# Redesigning a minibinder against CheW

The target was the CheW protein from Caldicellulosiruptor.

Target sequence: MEQYLIFRLADEHYGLNVNNIENIEKLMPITRVPHTKEYVKGVINLRGEIVPVIDLREKIGVEKEDFGEETRILIVNWKSEFKVGLIIDEVLDVVYLSKEDFDQATRDRNEFKFSIAKYNGLLINIINLEDVLFEKTEEV

Starting binder: MNLNKKEEIQVLAKLSQKELKEVGTEGDPEKQIKLLEKFAEKNKNDPEKHFGWMYLLERAKKEAQ

In silico complex, binder last:
Amino acid sequence: MEQYLIFRLADEHYGLNVNNIENIEKLMPITRVPHTKEYVKGVINLRGEIVPVIDLREKIGVEKEDFGEETRILIVNWKSEFKVGLIIDEVLDVVYLSKEDFDQATRDRNEFKFSIAKYNGLLINIINLEDVLFEKTEEV
Amino acid sequence: MNLNKKEEIQVLAKLSQKELKEVGTEGDPEKQIKLLEKFAEKNKNDPEKHFGWMYLLERAKKEAQ
């Protein structure tokens, strides 16, 4: 049984294991970096540390909403090696999920495959952090 | 296999925010390329920063074609 942050991207619900999340920030000015991948929006200065920010909606291929009052940046820490900010549309809840909450089925969206959890009548797309942070290299 | 290849987000985390902002506020593609060349040269003795500036420079040149 582990804790998950439940959040919204457009009209869909996503979950991320809280162990990966260092902090949740309100939207702040992002220093734009040109010539990056489209989903990389730039960097922020977080208490003296430069943290790159990606738009999770663009990365996964979900329709973008305009930024609003509920927009958040999830600060994730990858294996204590580096931090990345993930733009999301709204934080909904923090919940415990166990094996019984997970469906055997998965859901595909573009190149991403999500495990599905059921929570409070909702279907939650469970994110594997590595899949959204890195480009997959599958060469034979 | 790209065991030594760095991801874009890892590269950006090493660069100076002031220099990134200077490039990001420049609207002229030719001037952006010149800024990228300047920052790559300025940081040539810092391998991680130099790699990052060269990465952005090569992408900028490719996009200009």
């Amino acid at each position: 049984m582990e804790q998950y942050l439940i959040f919204r991207l457009a009209d869909e619900h996503y979950g991320l294991n809280v162990n990966n999340i260092e902090n949740i920030e309100k939207l702040m000015p992002i220093t734009r970096v040109p010539h990056t991948k489209e989903y990389v929006k730039g960097v922020i200065n977080l208490r003296g540390e430069i943290v790159p920010v990606i738009d999770l909606r663009e990365k996964i291929g979900v329709e973008k909403e305009d930024f609003g009052e509920e927009t958040r940046i999830l600060i994730v820490n990858w294996k204590s090696e580096f931090k990345v900010g993930l733009i999301i549309d709204e934080v909904l809840d923090v919940v415990y999920l166990s094996k019984e909450d997970f469906d055997q089925a998965t859901r595909d969206r573009n190149e991403f495959k999500f495990s599905i959890a059921k929570y409070n009548g909702l279907l939650i797309n469970i994110i594997n952090l590595e899949d959204v942070l890195f480009e997959k290299t599958e060469e034979v | 296999m790209n065991l030594n290849k760095k991801e874009e987000i890892q590269v950006l985390a090493k660069l100076s925010q002031k220099e990134l902002k200077e490039v990001g506020t420049e609207g002229d593609p030719e001037k952006q390329i010149k800024l990228l060349e300047k920052f790559a040269e300025k940081n040539k003795n810092d391998p991680e920063k130099h790699f990052g500036w060269m990465y952005l420079l090569e992408r900028a040149k490719k996009e200009a074609q």

All structures and binding effects described here were predicted by computation, and none was measured in a laboratory.

## L15V

Binder Leu15, in a loop, only grazed target Ile50. The calculation disfavored valine here. The design could not be placed reliably on the target, and so faint an original contact does not explain why.

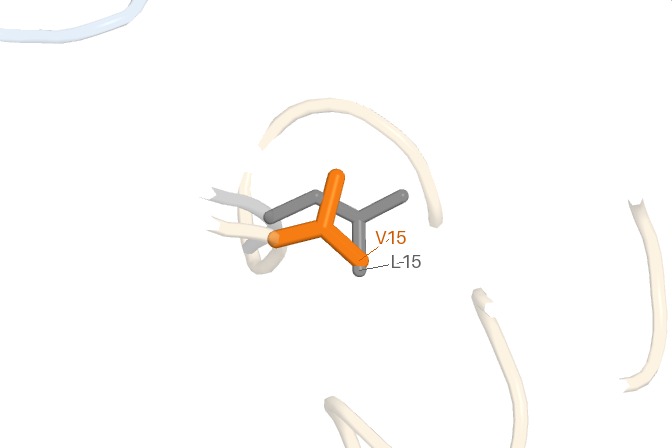
L15V has no target residue near enough to draw; close-ups show the old side chain in gray, the new one in orange and target residues in blue. Dashes in these pictures mark polar contacts in a single prediction; the text counts only contacts that most of the models share.

## E8T + A60N

Binder Glu8, in helix 1, lay against target Thr36 and Lys37 and hydrogen-bonded to the latter's backbone. Ala60, in helix 4, touched target His35. Changing both was expected to hurt badly, and left the pose uncertain. Threonine may be too short for that hydrogen bond, though either change could be responsible.

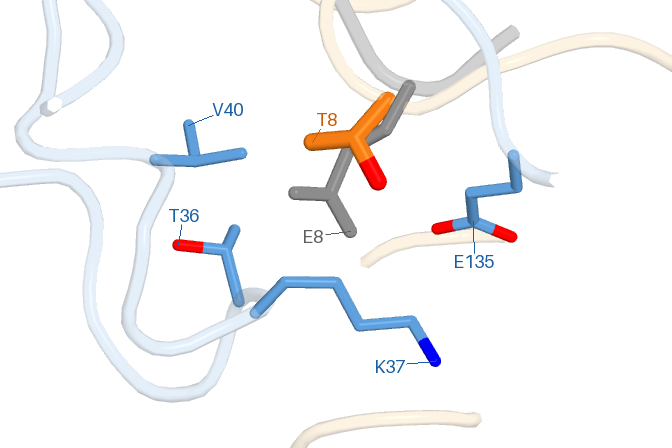
E8T with target Thr36, Lys37, Val40 and Glu135.

## Y55K

Binder Tyr55, in helix 4, brushed target Lys37. With lysine, the modelled interface deteriorated and no dependable pose emerged. A positive charge near the target's lysine is one possible cause.

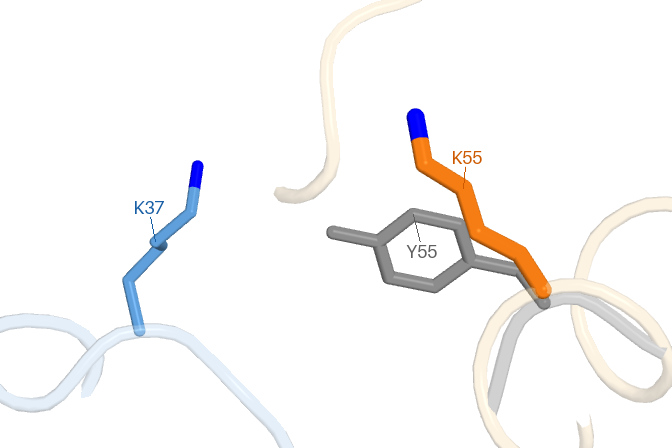
Y55K with target Lys37.

## K21E

Binder Lys21, in helix 2, rested on target Thr31. Reversing its charge made little predicted difference, so the starting design remained the current lead. Glutamate kept the contact, suggesting that charge mattered little here.

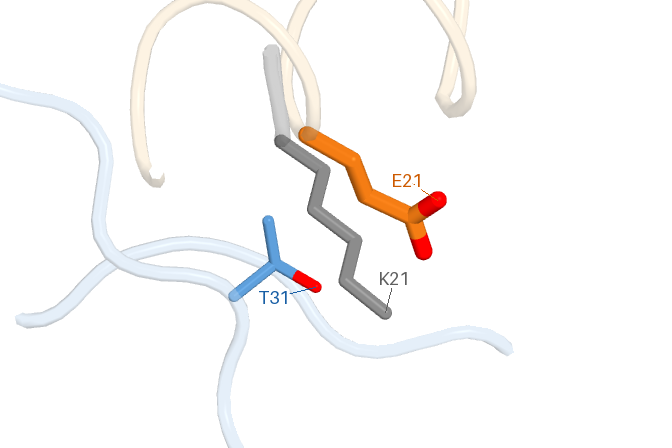
K21E with target Thr31.

## M1L + L15I

Binder Met1 had no lasting target contact, and Leu15 skimmed target Ile50. This pair was disfavored, and its placement was unclear. Valine and isoleucine both branch near the backbone, which might not suit the loop at position 15, but M1L could also have contributed.

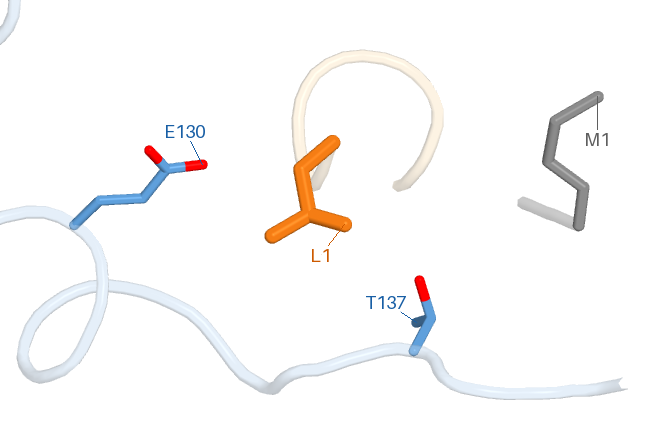
M1L, overlaid on the earlier design's pose, with target Glu130 and Thr137.

## I9L + A60K

Binder Ile9, in helix 1, nestled among target Pro52, Phe82, Val84 and Leu133, while Ala60 met target His35. The calculation strongly disfavored the design and found no trustworthy pose. Leucine may have fitted the hydrophobic patch poorly, or lysine may have crowded the histidine.

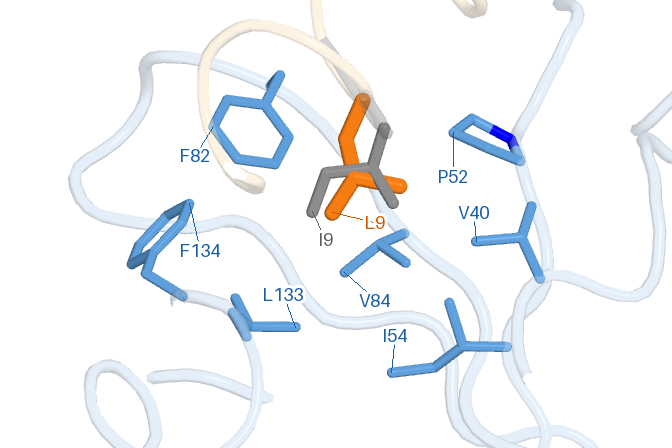
I9L with target Val40, Pro52, Ile54, Phe82, Val84, Leu133 and Phe134.

## L20I

Binder Leu20, in helix 2, sat against target Val33 and Val43. The modelled interface improved with isoleucine, making this the current lead.

Ile20 kept both valines as partners, while binder Leu12 gained contact with target Val33 and binder Gln32 settled against target His35. The new shape probably let neighboring side chains fit more closely without sacrificing hydrophobic contact.

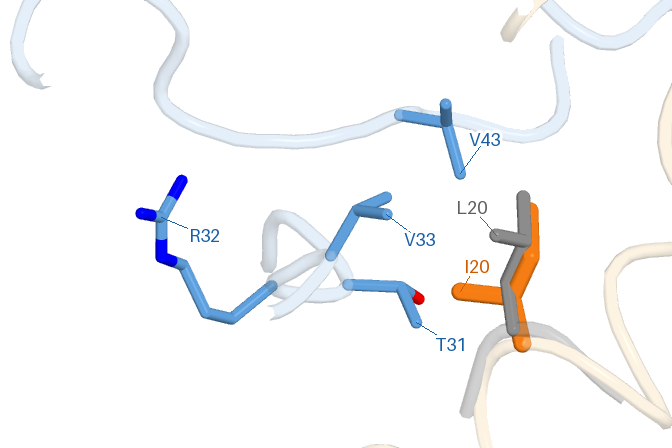
L20I with target Thr31, Arg32, Val33 and Val43.

## E7L

Binder Glu7, in helix 1, touched target Phe134 and Glu135, hydrogen-bonding to the latter's backbone despite their like charges. Leucine was expected to hurt. It reached target Phe82 and Phe134, but the extra hydrophobic contact apparently did not repay the lost hydrogen bond.

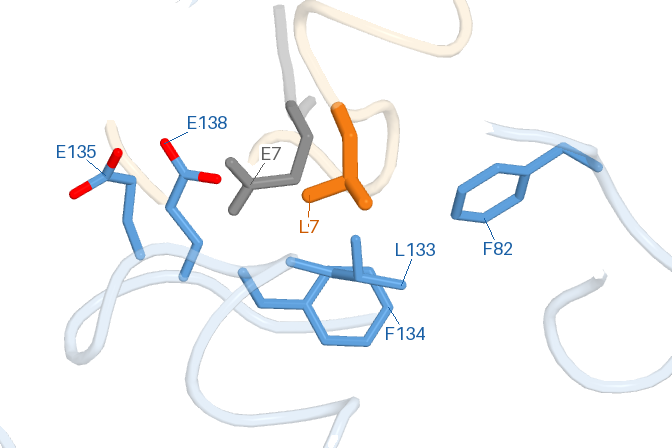
E7L with target Phe82, Leu133, Phe134, Glu135 and Glu138.

## K5L + A13G

In binder helix 1, Lys5 scarcely reached target Thr137, and Ala13 lay on target Pro52. The calculation strongly favored these changes, and both joined L20I in the current lead.

Leu5 tucked in among target Lys37, Tyr39, Ile54, Lys59 and Leu133, while Gly13 only brushed target Ile50 and Pro52. Binder Leu3 gained a backbone hydrogen bond to target Lys37. Binder Lys6 formed a salt bridge with target Glu81 and leaned on Phe82, while binder Glu7 lost its contacts.

An uncharged residue plausibly suited this hydrophobic, lysine-flanked site better than another lysine. Glycine may also have helped the helix settle, so the credit belongs to the pair.

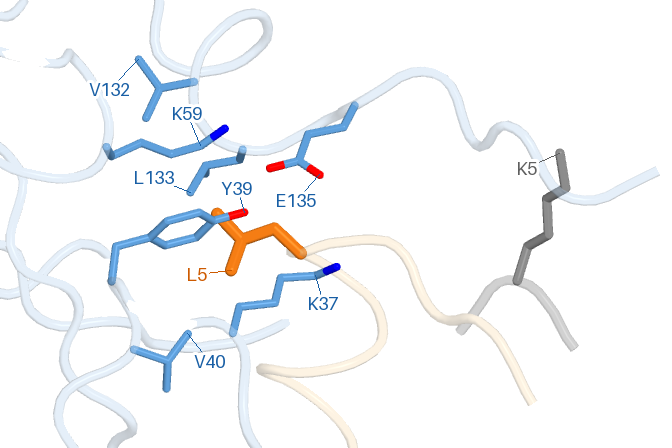
K5L, with the old binder overlaid on the new pose, beside target Lys37, Tyr39, Val40, Lys59, Val132, Leu133 and Glu135.

## F51I

Binder Phe51, in helix 4, made no persistent target contact. Isoleucine was expected to help and was carried into the current lead. It made no steady contact either, so the interface offers no explanation.

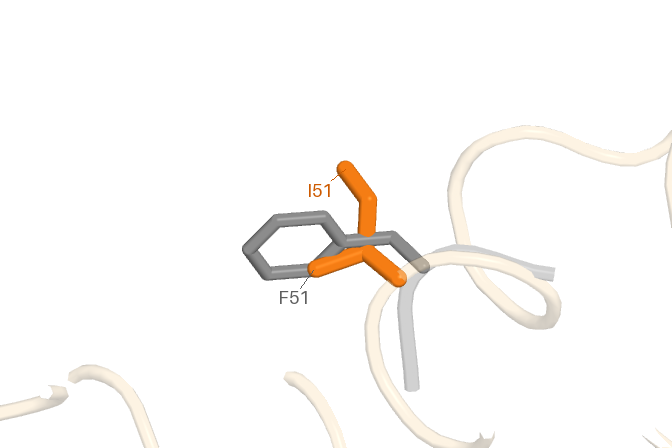
F51I, with no target residue close enough to show.

## L12K

Binder Leu12, in helix 1, lay against target Thr36 and Pro52. Lysine made the modelled interface deteriorate sharply, leaving no reliable pose. Putting a charge into this largely nonpolar contact was probably costly.

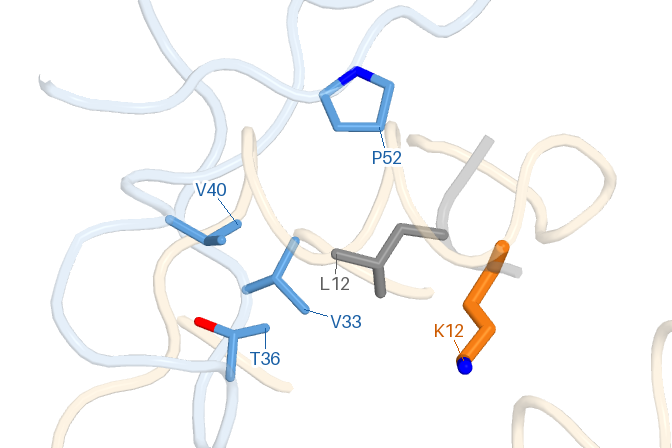
L12K, overlaid on the earlier design's pose, with target Val33, Thr36, Val40 and Pro52.

## K21Q

Binder Lys21 still touched target Thr31. Glutamine left the prediction essentially unchanged and was not kept. Like glutamate, it preserved the contact, suggesting that a long polar side chain sufficed whatever its charge.

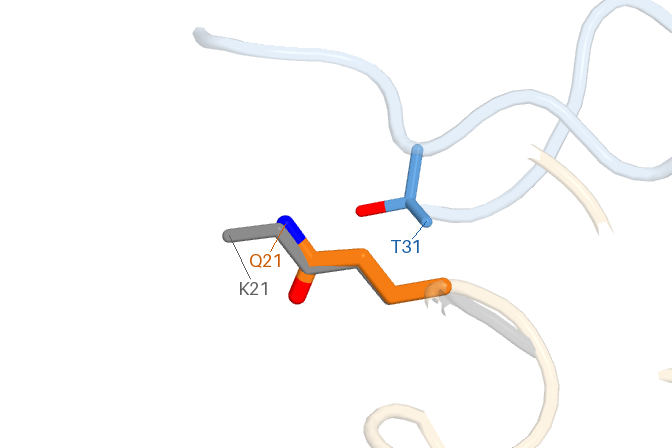
K21Q with target Thr31.

## A60R

Binder Ala60 offered its methyl group to target His35. Arginine was strongly disfavored. It still touched the histidine, but binder Gln32 lost contact with target Pro34. The larger residue may have displaced this target loop, which would fit the earlier paired designs containing asparagine or lysine here.

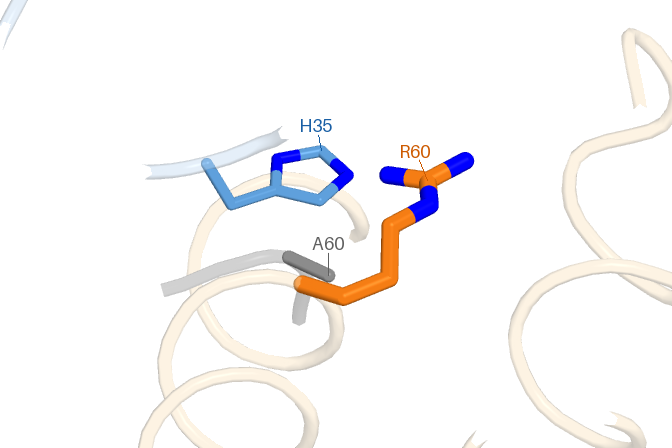
A60R with target His35.

## L5K + R59K

Binder Leu5 occupied the site around target Tyr39 and Leu133. Binder Arg59, in helix 4, lay along target His35 and hydrogen-bonded to the backbone of His35 and Thr36. Two lysines in their place were expected to hurt severely.

Binder Lys5 only grazed target Phe134 and Thr137, and binder Leu3 lost its hydrogen bond. The binder's new Lys59 lacked arginine's bonds and sat near the like charge of target Lys37. Either set of losses could explain the decline.

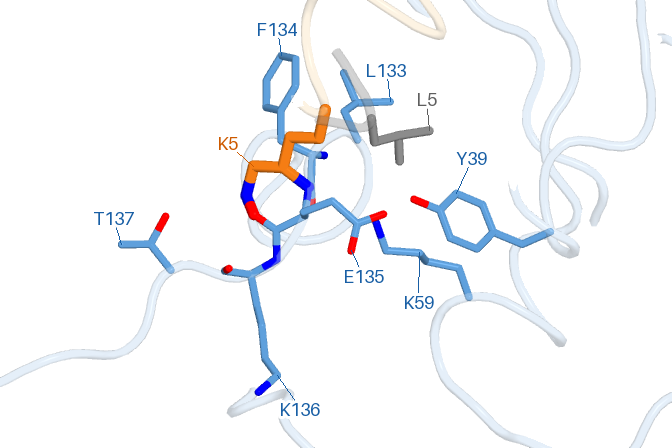
L5K with target Tyr39, Lys59, Leu133, Phe134, Glu135, Lys136 and Thr137.

## L5D + G13V

Binder Leu5 sat beside target Tyr39 and Leu133, with Gly13 just reaching target Ile50 and Pro52. The modelled interface deteriorated with this pair.

Asp5 hydrogen-bonded to target Tyr39 and formed a salt bridge with target Lys59. Val13 pressed on target Pro52, which binder Leu12 no longer touched. Partly burying a charge may have cost more than the new bonds returned, or valine may have pushed the helix away.

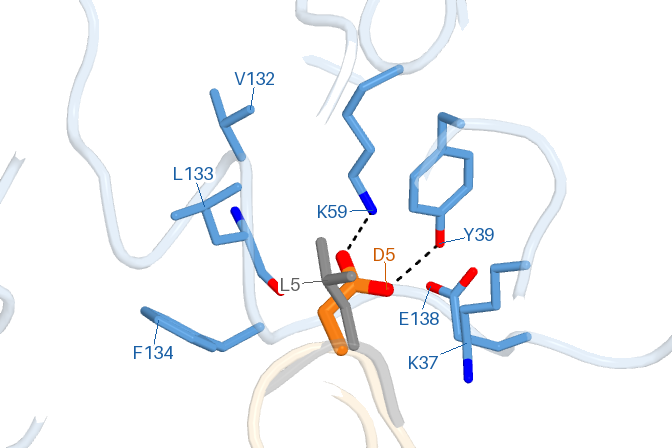
L5D with target Lys37, Tyr39, Lys59, Val132, Leu133, Phe134 and Glu138.

## E8R + Q32M

Binder Glu8 hydrogen-bonded to the backbone of target Lys37. Gln32, in helix 3, touched target Pro34 and hydrogen-bonded to His35. The calculation heavily disfavored replacing them and gave no firm pose. Arginine could repel the target lysine, and methionine cannot reproduce glutamine's hydrogen bond, but their effects were not separated.

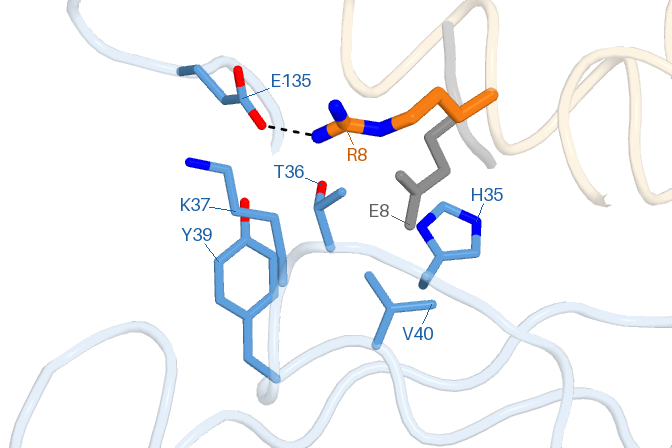
E8R with target His35, Thr36, Lys37, Tyr39, Val40 and Glu135.

## L5A

Binder Leu5 touched target Lys37, Tyr39, Ile54, Lys59, Leu133 and Glu135. Alanine was expected to do about as well, and the current lead stayed.

Ala5 retained target Tyr39 and Leu133 and made a backbone-to-backbone hydrogen bond with the latter. Binder Asn2 and Asn4 gained hydrogen bonds to target Thr137 and Glu135 respectively, while binder Lys6 lost its salt bridge. Leucine's bulk thus seemed dispensable, perhaps because the new bonds compensated.

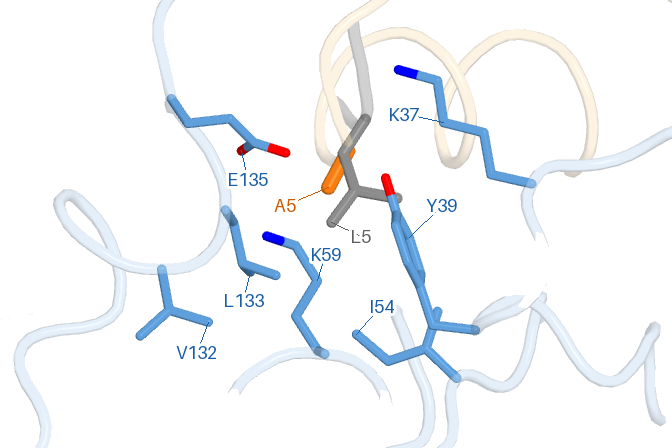
L5A with target Lys37, Tyr39, Ile54, Lys59, Val132, Leu133 and Glu135.

## The final design

The best design carried K5L + A13G + L20I + F51I. It was strongly favored over the start, and its interface was predicted with confidence.

Final binder: MNLNLKEEIQVLGKLSQKEIKEVGTEGDPEKQIKLLEKFAEKNKNDPEKHIGWMYLLERAKKEAQ

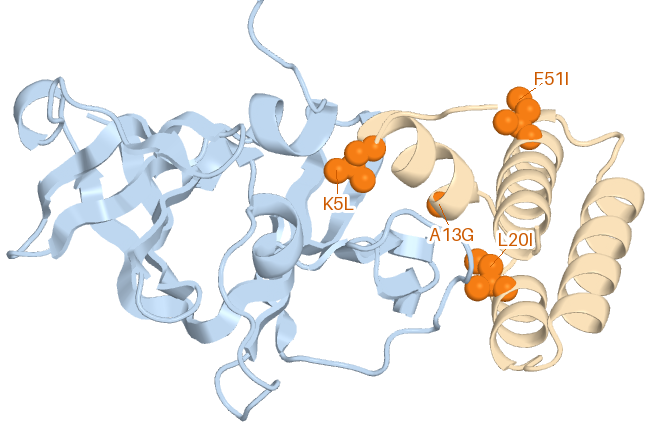
The final complex, with the target in pale blue, the binder in pale orange and side chains that differ from the start as orange spheres.

## What CheW wants from a binder

The predictions favor nonpolar side chains along binder helix 1: leucine or alanine at position 5 against target Tyr39 and Leu133, Ile9 against target Pro52, Phe82 and Val84, and Leu12 against target Thr36 and Pro52. In helix 2, they prefer Ile20 to leucine against target Val33 and Val43.

Polar contacts surround these patches. The best design kept binder Glu8, Gln32, Arg59 and Glu63 hydrogen-bonded to the target loop from His35 to Lys37, with binder Gln17 bonded to target Thr31 and Asn45. These were changed only in pairs or not at all, so their individual worth is uncertain. Binder position 21 tolerated different charges, while Leu15 and Ile51 were preferred for reasons the contacts do not reveal.

The calculations argue most clearly against lysine at binder position 12 and a bulky replacement for Ala60 beside target His35. More tentatively, they discourage charge at binder position 5, valine at 13 and new positive charges near target Lys37.